User: A lysine stands on one strand of this site, offering a partner its charged tip, its long hydrocarbon stem and its backbone. The target is a flagellar FlbD family protein from Actinomycetota, and the binder is an antibody Fv.

Target: MIMLTRLSGQAFALNSDLIERAEATPDTVVTLVDGTKHVVSESVAEVAQRVKSFRASVLALATDFEADQGGVPSLRLLPSDPAGN

Starting design: VH: DVQLQESGPSLVKPSQTLSLTCSVTGDSITNDIWSWIRKFPGNRLEYMGYVFDEDTLYYNPSLKSRISITRDTSKNQYYLDLNSVTTEDTATYYCANHPFDYWGQGTLVTVSA VL: DIVLTQSPATLSVTPGNSVSLSCRASQSVESSLHWYQQKSHESPRLLIKYASERASGIPSRFSGSGSGTDFTLSINSVETEDFGMYFCQQSKERPLTFGGGTKLEIK

How do they meet?

Expert: That lysine is Lys37, and it forms a salt bridge with VH Asp32. The antibody covers its strand, from Thr36 to Val39, and a loop running from Thr25 to Asp27. Binder residues carry a VH or VL label and are numbered sequentially along each chain; unlabelled residues are the target's. Every structure and outcome here is computed, and none is measured.

User: In the model, does swapping VH asparagine 31 to arginine tighten or loosen the complex?

Expert: It tightens the modelled complex and becomes the current lead. The asparagine, in CDR-H1, rests against Thr36 and makes a backbone hydrogen bond with Lys37. Arginine keeps that bond, hydrogen-bonds to Thr36 and reaches Asp34, adding a salt bridge and a bond to its backbone. Its length and positive charge probably suit this acidic spot.

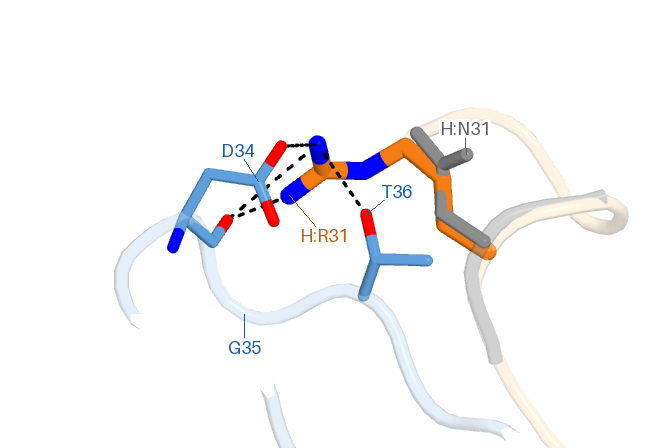
VH asparagine 31 to arginine near Asp34, Gly35 and Thr36, with the old side chain gray, the new one orange and target residues blue. Throughout, dashed lines are the polar contacts of just the one model drawn; only those that persist from model to model count as bonds in the text.

User: Are VH aspartate 55 to glutamate, VL serine 91 to alanine and VL leucine 96 to isoleucine tolerated together?

Expert: Yes, and predicted affinity even improves, so all are carried forward. Their partners stay the same: VH 55 grazes Ser8, VL 91 sits against Thr25 and VL 96 against Pro26. VH Tyr50 gains packing with Asp27, while VL Arg94 loses it with Pro26. The fit around that loop may be better, but no single swap can take the credit.

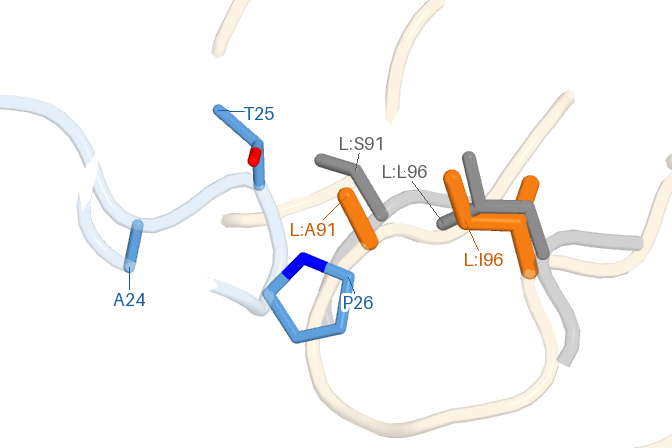
VL serine 91 to alanine and VL leucine 96 to isoleucine beside Ala24, Thr25 and Pro26.

User: Verdict on VL isoleucine 96 to valine?

Expert: Neutral in the prediction, so isoleucine stays. The shorter valine only brushes Thr25 and Pro26, but VL Arg94 settles back against Pro26, perhaps compensating.

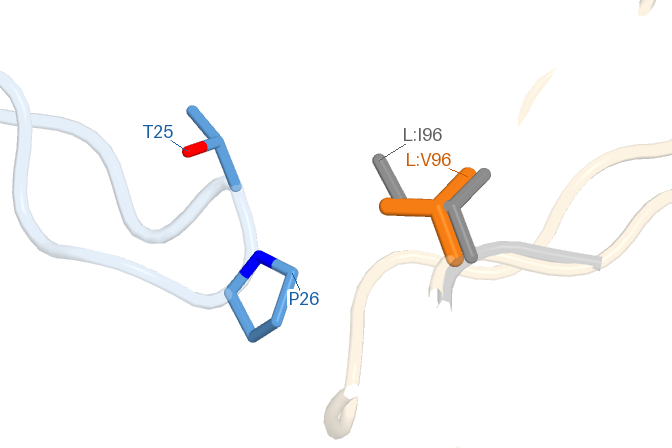
VL isoleucine 96 to valine beside Thr25 and Pro26.

User: VH isoleucine 33 to aspartate: good idea or bad idea for binding?

Expert: Bad idea; predicted binding drops sharply, and the model finds no reliable way to dock the antibody. Isoleucine lies against Val29, Lys37 and Val39. Burying a charge on this largely hydrophobic patch is probably too costly, even with a lysine nearby.

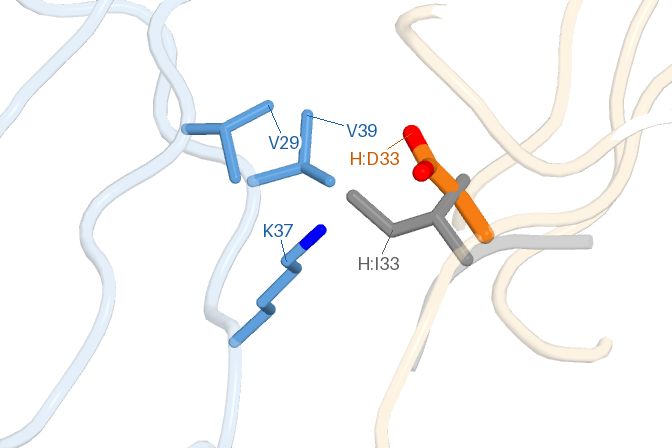
VH isoleucine 33 to aspartate with Val29, Lys37 and Val39.

User: Can VH glutamate 55 to tyrosine be regarded as beneficial?

Expert: No, it is predicted to be inconsequential. Both side chains merely skim Ser8 from CDR-H2, so the ring finds little to use.

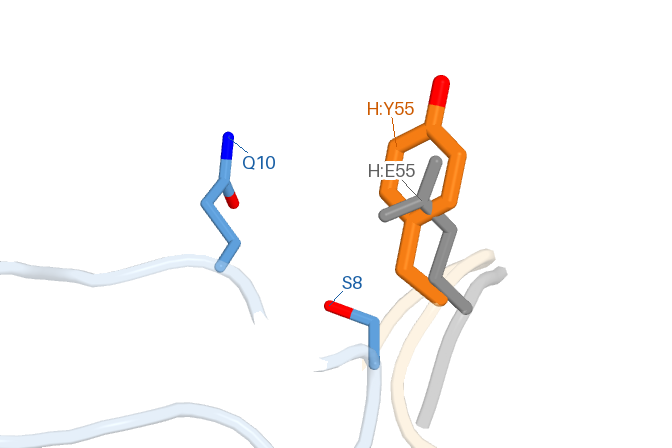
VH glutamate 55 to tyrosine near Ser8 and Gln10.

User: Does VL lysine 92 to serine tighten or loosen the complex?

Expert: Neither; the modelled complex is about as stable as before. This CDR-L3 position hardly reaches Pro26 with either residue, so the lysine's charge seems dispensable.

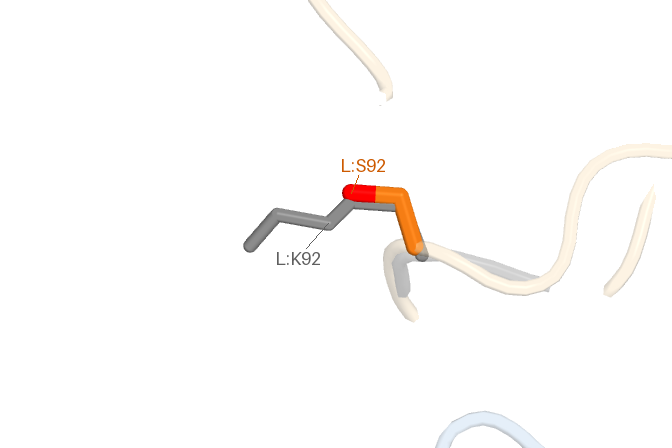
VL lysine 92 to serine, with no target residue close enough to draw.

User: Is VH phenylalanine 52 to leucine tolerated without loss of affinity?

Expert: Yes, with predicted affinity about unchanged. Phenylalanine spans Lys37, His38 and Val39, whereas leucine keeps only His38, and VH Arg31 loses its hydrogen bond to Thr36. The contacts don't explain why this costs so little. The current lead keeps phenylalanine.

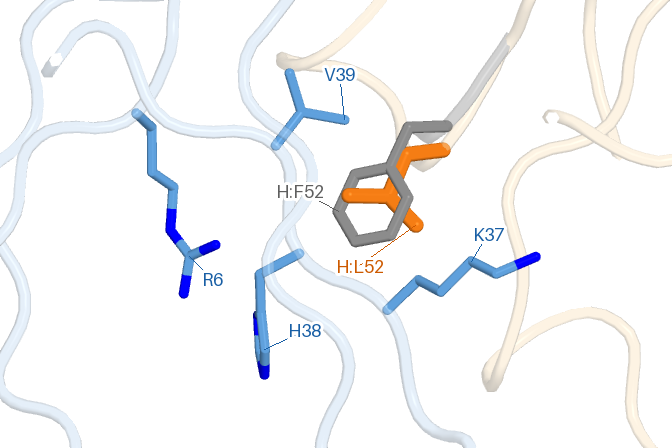
VH phenylalanine 52 to leucine with Arg6, Lys37, His38 and Val39.

User: Verdict on VL lysine 92 to arginine?

Expert: Neutral, by the model. Arginine preserves the charge and the faint touch on Pro26, and finds no acidic partner on the target.

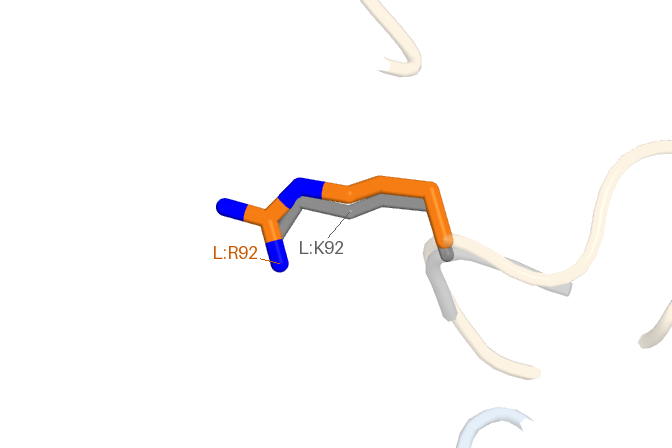
VL lysine 92 to arginine, with no target residue near enough to show.

User: And VL lysine 92 to isoleucine, good idea or bad?

Expert: Neither, really; predicted binding holds steady. Isoleucine is just as marginal against Pro26. Charged, polar and hydrophobic residues fare alike here, which suggests the side chain lies outside the working interface.

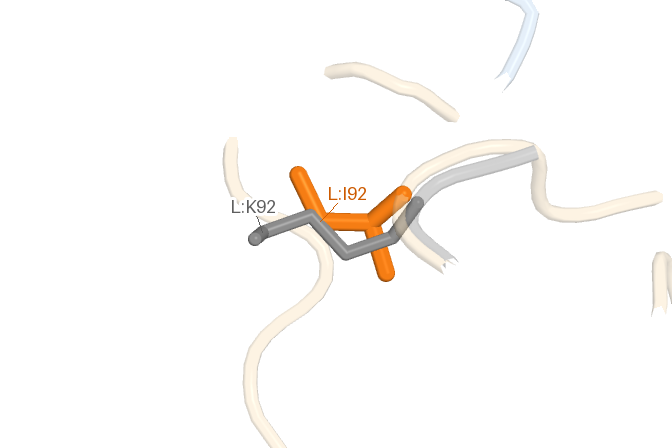
VL lysine 92 to isoleucine, with no target residue within drawing range.

User: Can VH glutamate 55 to phenylalanine, VH asparagine 97 to serine and VL isoleucine 96 to tyrosine together be regarded as beneficial?

Expert: No, they are predicted to be strongly detrimental, and no trustworthy complex emerges. In the current lead, VH Glu55 and VH Asn97 only graze Ser8 and Lys37 respectively, while VL Ile96 presses against Pro26. Since VH 55 accepts tyrosine, crowding at VL 96 is a plausible cause, but this round cannot isolate it.

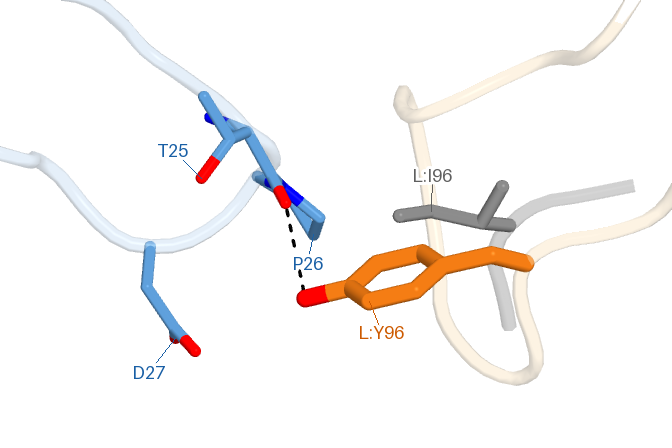
VL isoleucine 96 to tyrosine beside Thr25, Pro26 and Asp27.

User: Does VH histidine 98 to tyrosine tighten or loosen the complex?

Expert: Neither, in the model, so histidine stays. From CDR-H3, both residues lie against Thr25, hydrogen-bond to its side chain and backbone, and bond to Lys37 through their own backbone. Tyrosine also reaches Val29, and VH Asp101 gains a salt bridge with Lys37, without a clear benefit. Either polar ring seems to serve.

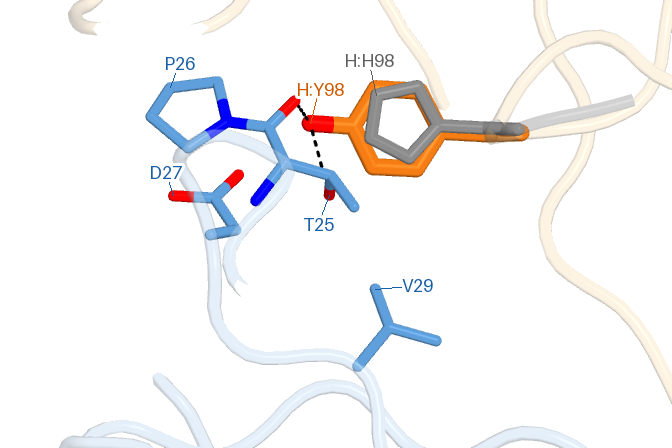
VH histidine 98 to tyrosine with Thr25, Pro26, Asp27 and Val29.

User: Are VH threonine 56 to proline, VL lysine 92 to proline and VL arginine 94 to glutamate tolerated together?

Expert: No, predicted affinity falls. VH Thr56 nestles against Leu7 and Val39, but proline only brushes Leu7. VL Pro92 stays marginal, near Ala24 and Pro26. VL Glu94 leans on Pro26, giving up the salt bridge to Asp27 and bringing a like charge near it. New packing of VH Pro99 on Lys37 and a salt bridge from VL Glu53 to Arg21 don't make up the difference. Any of these swaps could contribute.

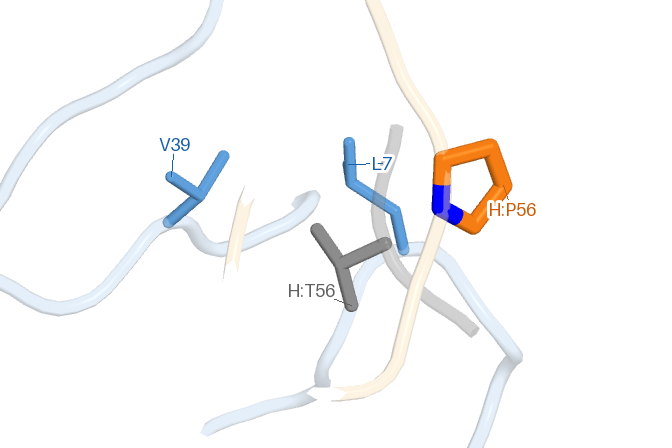
VH threonine 56 to proline beside Leu7 and Val39.

User: Verdict on VH isoleucine 33 to valine?

Expert: Computed as neutral, and not adopted. Valine holds on to Val39 but lets go of Val29 and Lys37. Set beside the aspartate result, this suggests hydrophobic character matters more here than reach.

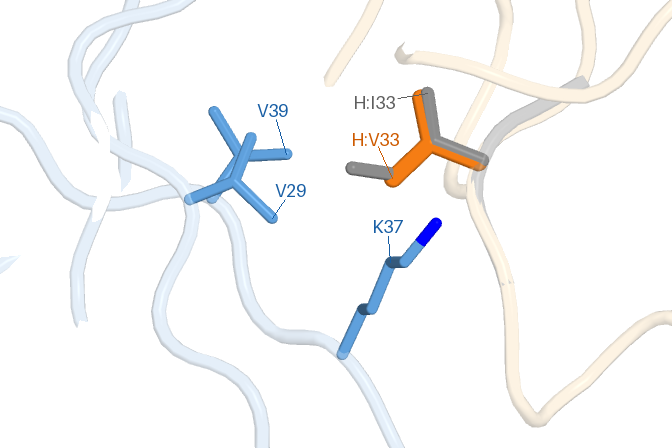
VH isoleucine 33 to valine with Val29, Lys37 and Val39.

User: VL arginine 94 to glycine: good idea or bad idea?

Expert: Good idea; predicted affinity rises, and this becomes the current lead. The salt bridge with Asp27 disappears and glycine scarcely meets Pro26, so the contacts don't explain the gain. Possibly the flexible, charged arginine costs more to hold in place than its bridge repays.

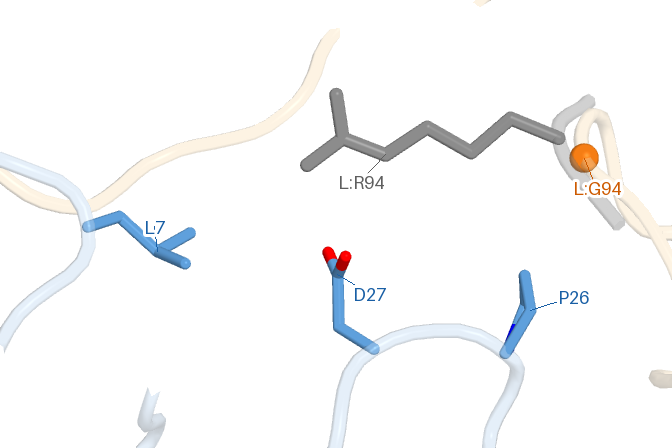
VL arginine 94 to glycine near Leu7, Pro26 and Asp27.

User: With that glycine in place, can VH glutamate 55 to tyrosine be regarded as beneficial?

Expert: No, it is again inconsequential in the model. Glutamate now rests against Ser8, while tyrosine only skims it, and VL Tyr50 picks up packing with Glu23. Glutamate stays.

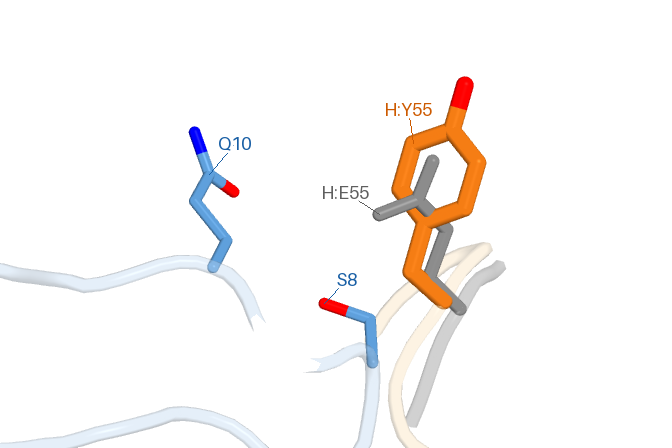
VH glutamate 55 to tyrosine near Ser8 and Gln10.

User: Do VH arginine 31 to aspartate, VH proline 99 to arginine and VL alanine 91 to isoleucine together tighten or loosen the complex?

Expert: They greatly loosen the modelled complex, leaving no dependable pose. Aspartate would face Asp34 with a like charge where arginine makes a salt bridge. VH Pro99 and VL Ala91 both fit against Thr25, where bulkier replacements may clash. The blame can't be divided among them.

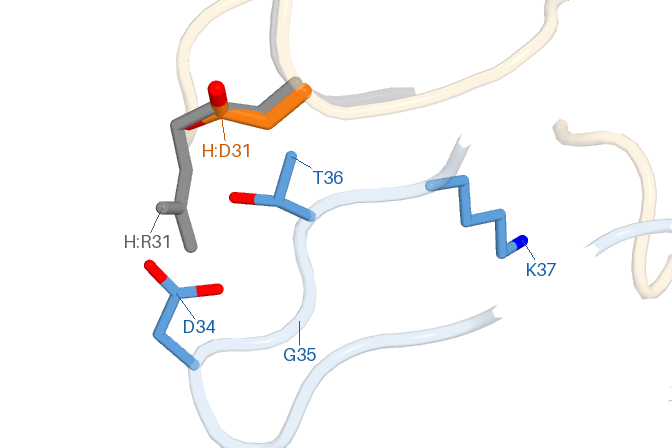
VH arginine 31 to aspartate, laid onto the earlier design's pose, with Asp34, Gly35, Thr36 and Lys37.

User: Is VL glycine 94 to tryptophan tolerated without loss of affinity?

Expert: Yes, and predicted affinity improves greatly, making this the current lead. Where glycine hardly touches Pro26, tryptophan lies against Pro26 and Asp27 and hydrogen-bonds to Asp27. VL Tyr50 also gains packing with Glu23. The rigid indole probably suits this loop by offering both a broad face for the proline and a donor for the aspartate.

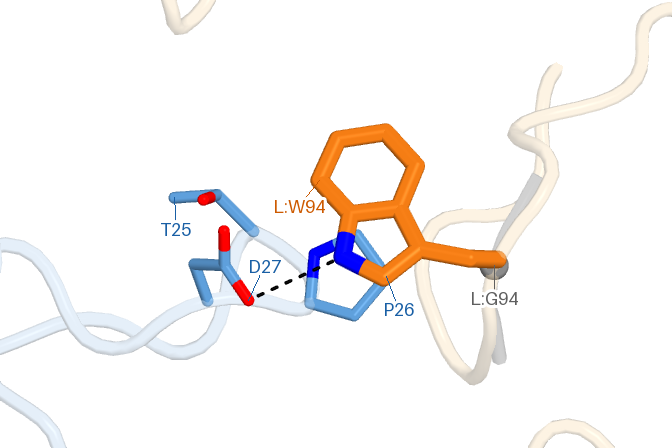
VL glycine 94 to tryptophan with Thr25, Pro26 and Asp27.

User: Which design comes out best overall?

Expert: That one. It carries VH Arg31 and Glu55 with VL Ala91, Trp94 and Ile96, has a confidently modelled interface, and is predicted to bind far better than the start.

Its sequence: VH: DVQLQESGPSLVKPSQTLSLTCSVTGDSITRDIWSWIRKFPGNRLEYMGYVFDEETLYYNPSLKSRISITRDTSKNQYYLDLNSVTTEDTATYYCANHPFDYWGQGTLVTVSA VL: DIVLTQSPATLSVTPGNSVSLSCRASQSVESSLHWYQQKSHESPRLLIKYASERASGIPSRFSGSGSGTDFTLSINSVETEDFGMYFCQQAKEWPITFGGGTKLEIK

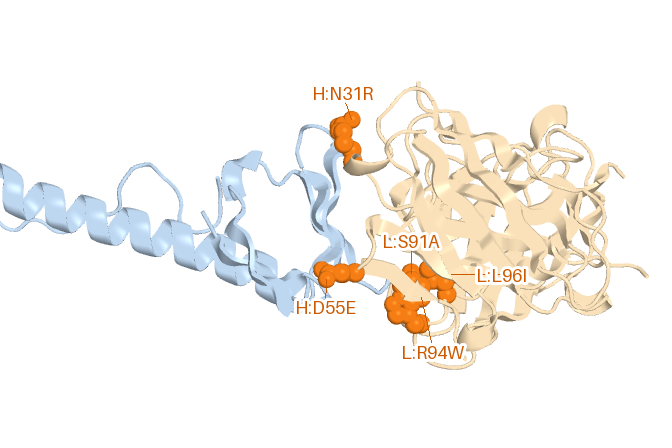
The whole final complex, with the target pale blue, the binder pale orange and side chains that differ from the start as orange spheres.

User: So what does this target want from a binder?

Expert: The predictions favor a close fit on both the loop and the strand. At Pro26 and Asp27, they favor tryptophan at VL 94, supported by an aliphatic residue at VL 96 and a hydrogen bond from VH Tyr50. Thr25 takes a polar ring at VH 98 and, in the best design, the compact VH Pro99 and VL Ala91. VL Tyr50 bonds to Glu23.

Along the strand, they favor arginine at VH 31, which hydrogen-bonds to Thr36 and the Asp34 backbone, although its salt bridge is absent from the final model. VH Asp32 pairs with Lys37, VH 33 needs a hydrophobic side chain against Val39, and VH Thr56 covers Leu7 and Val39. Single swaps at VH 52, VH 55 and VL 92 make little difference.

The clearest thing to avoid is aspartate at VH 33. Acidic residues facing Asp27 or Asp34, extra bulk at VH 99, VL 91 or VL 96, and proline at VH 56 are also suspect, though that evidence comes only from combined swaps.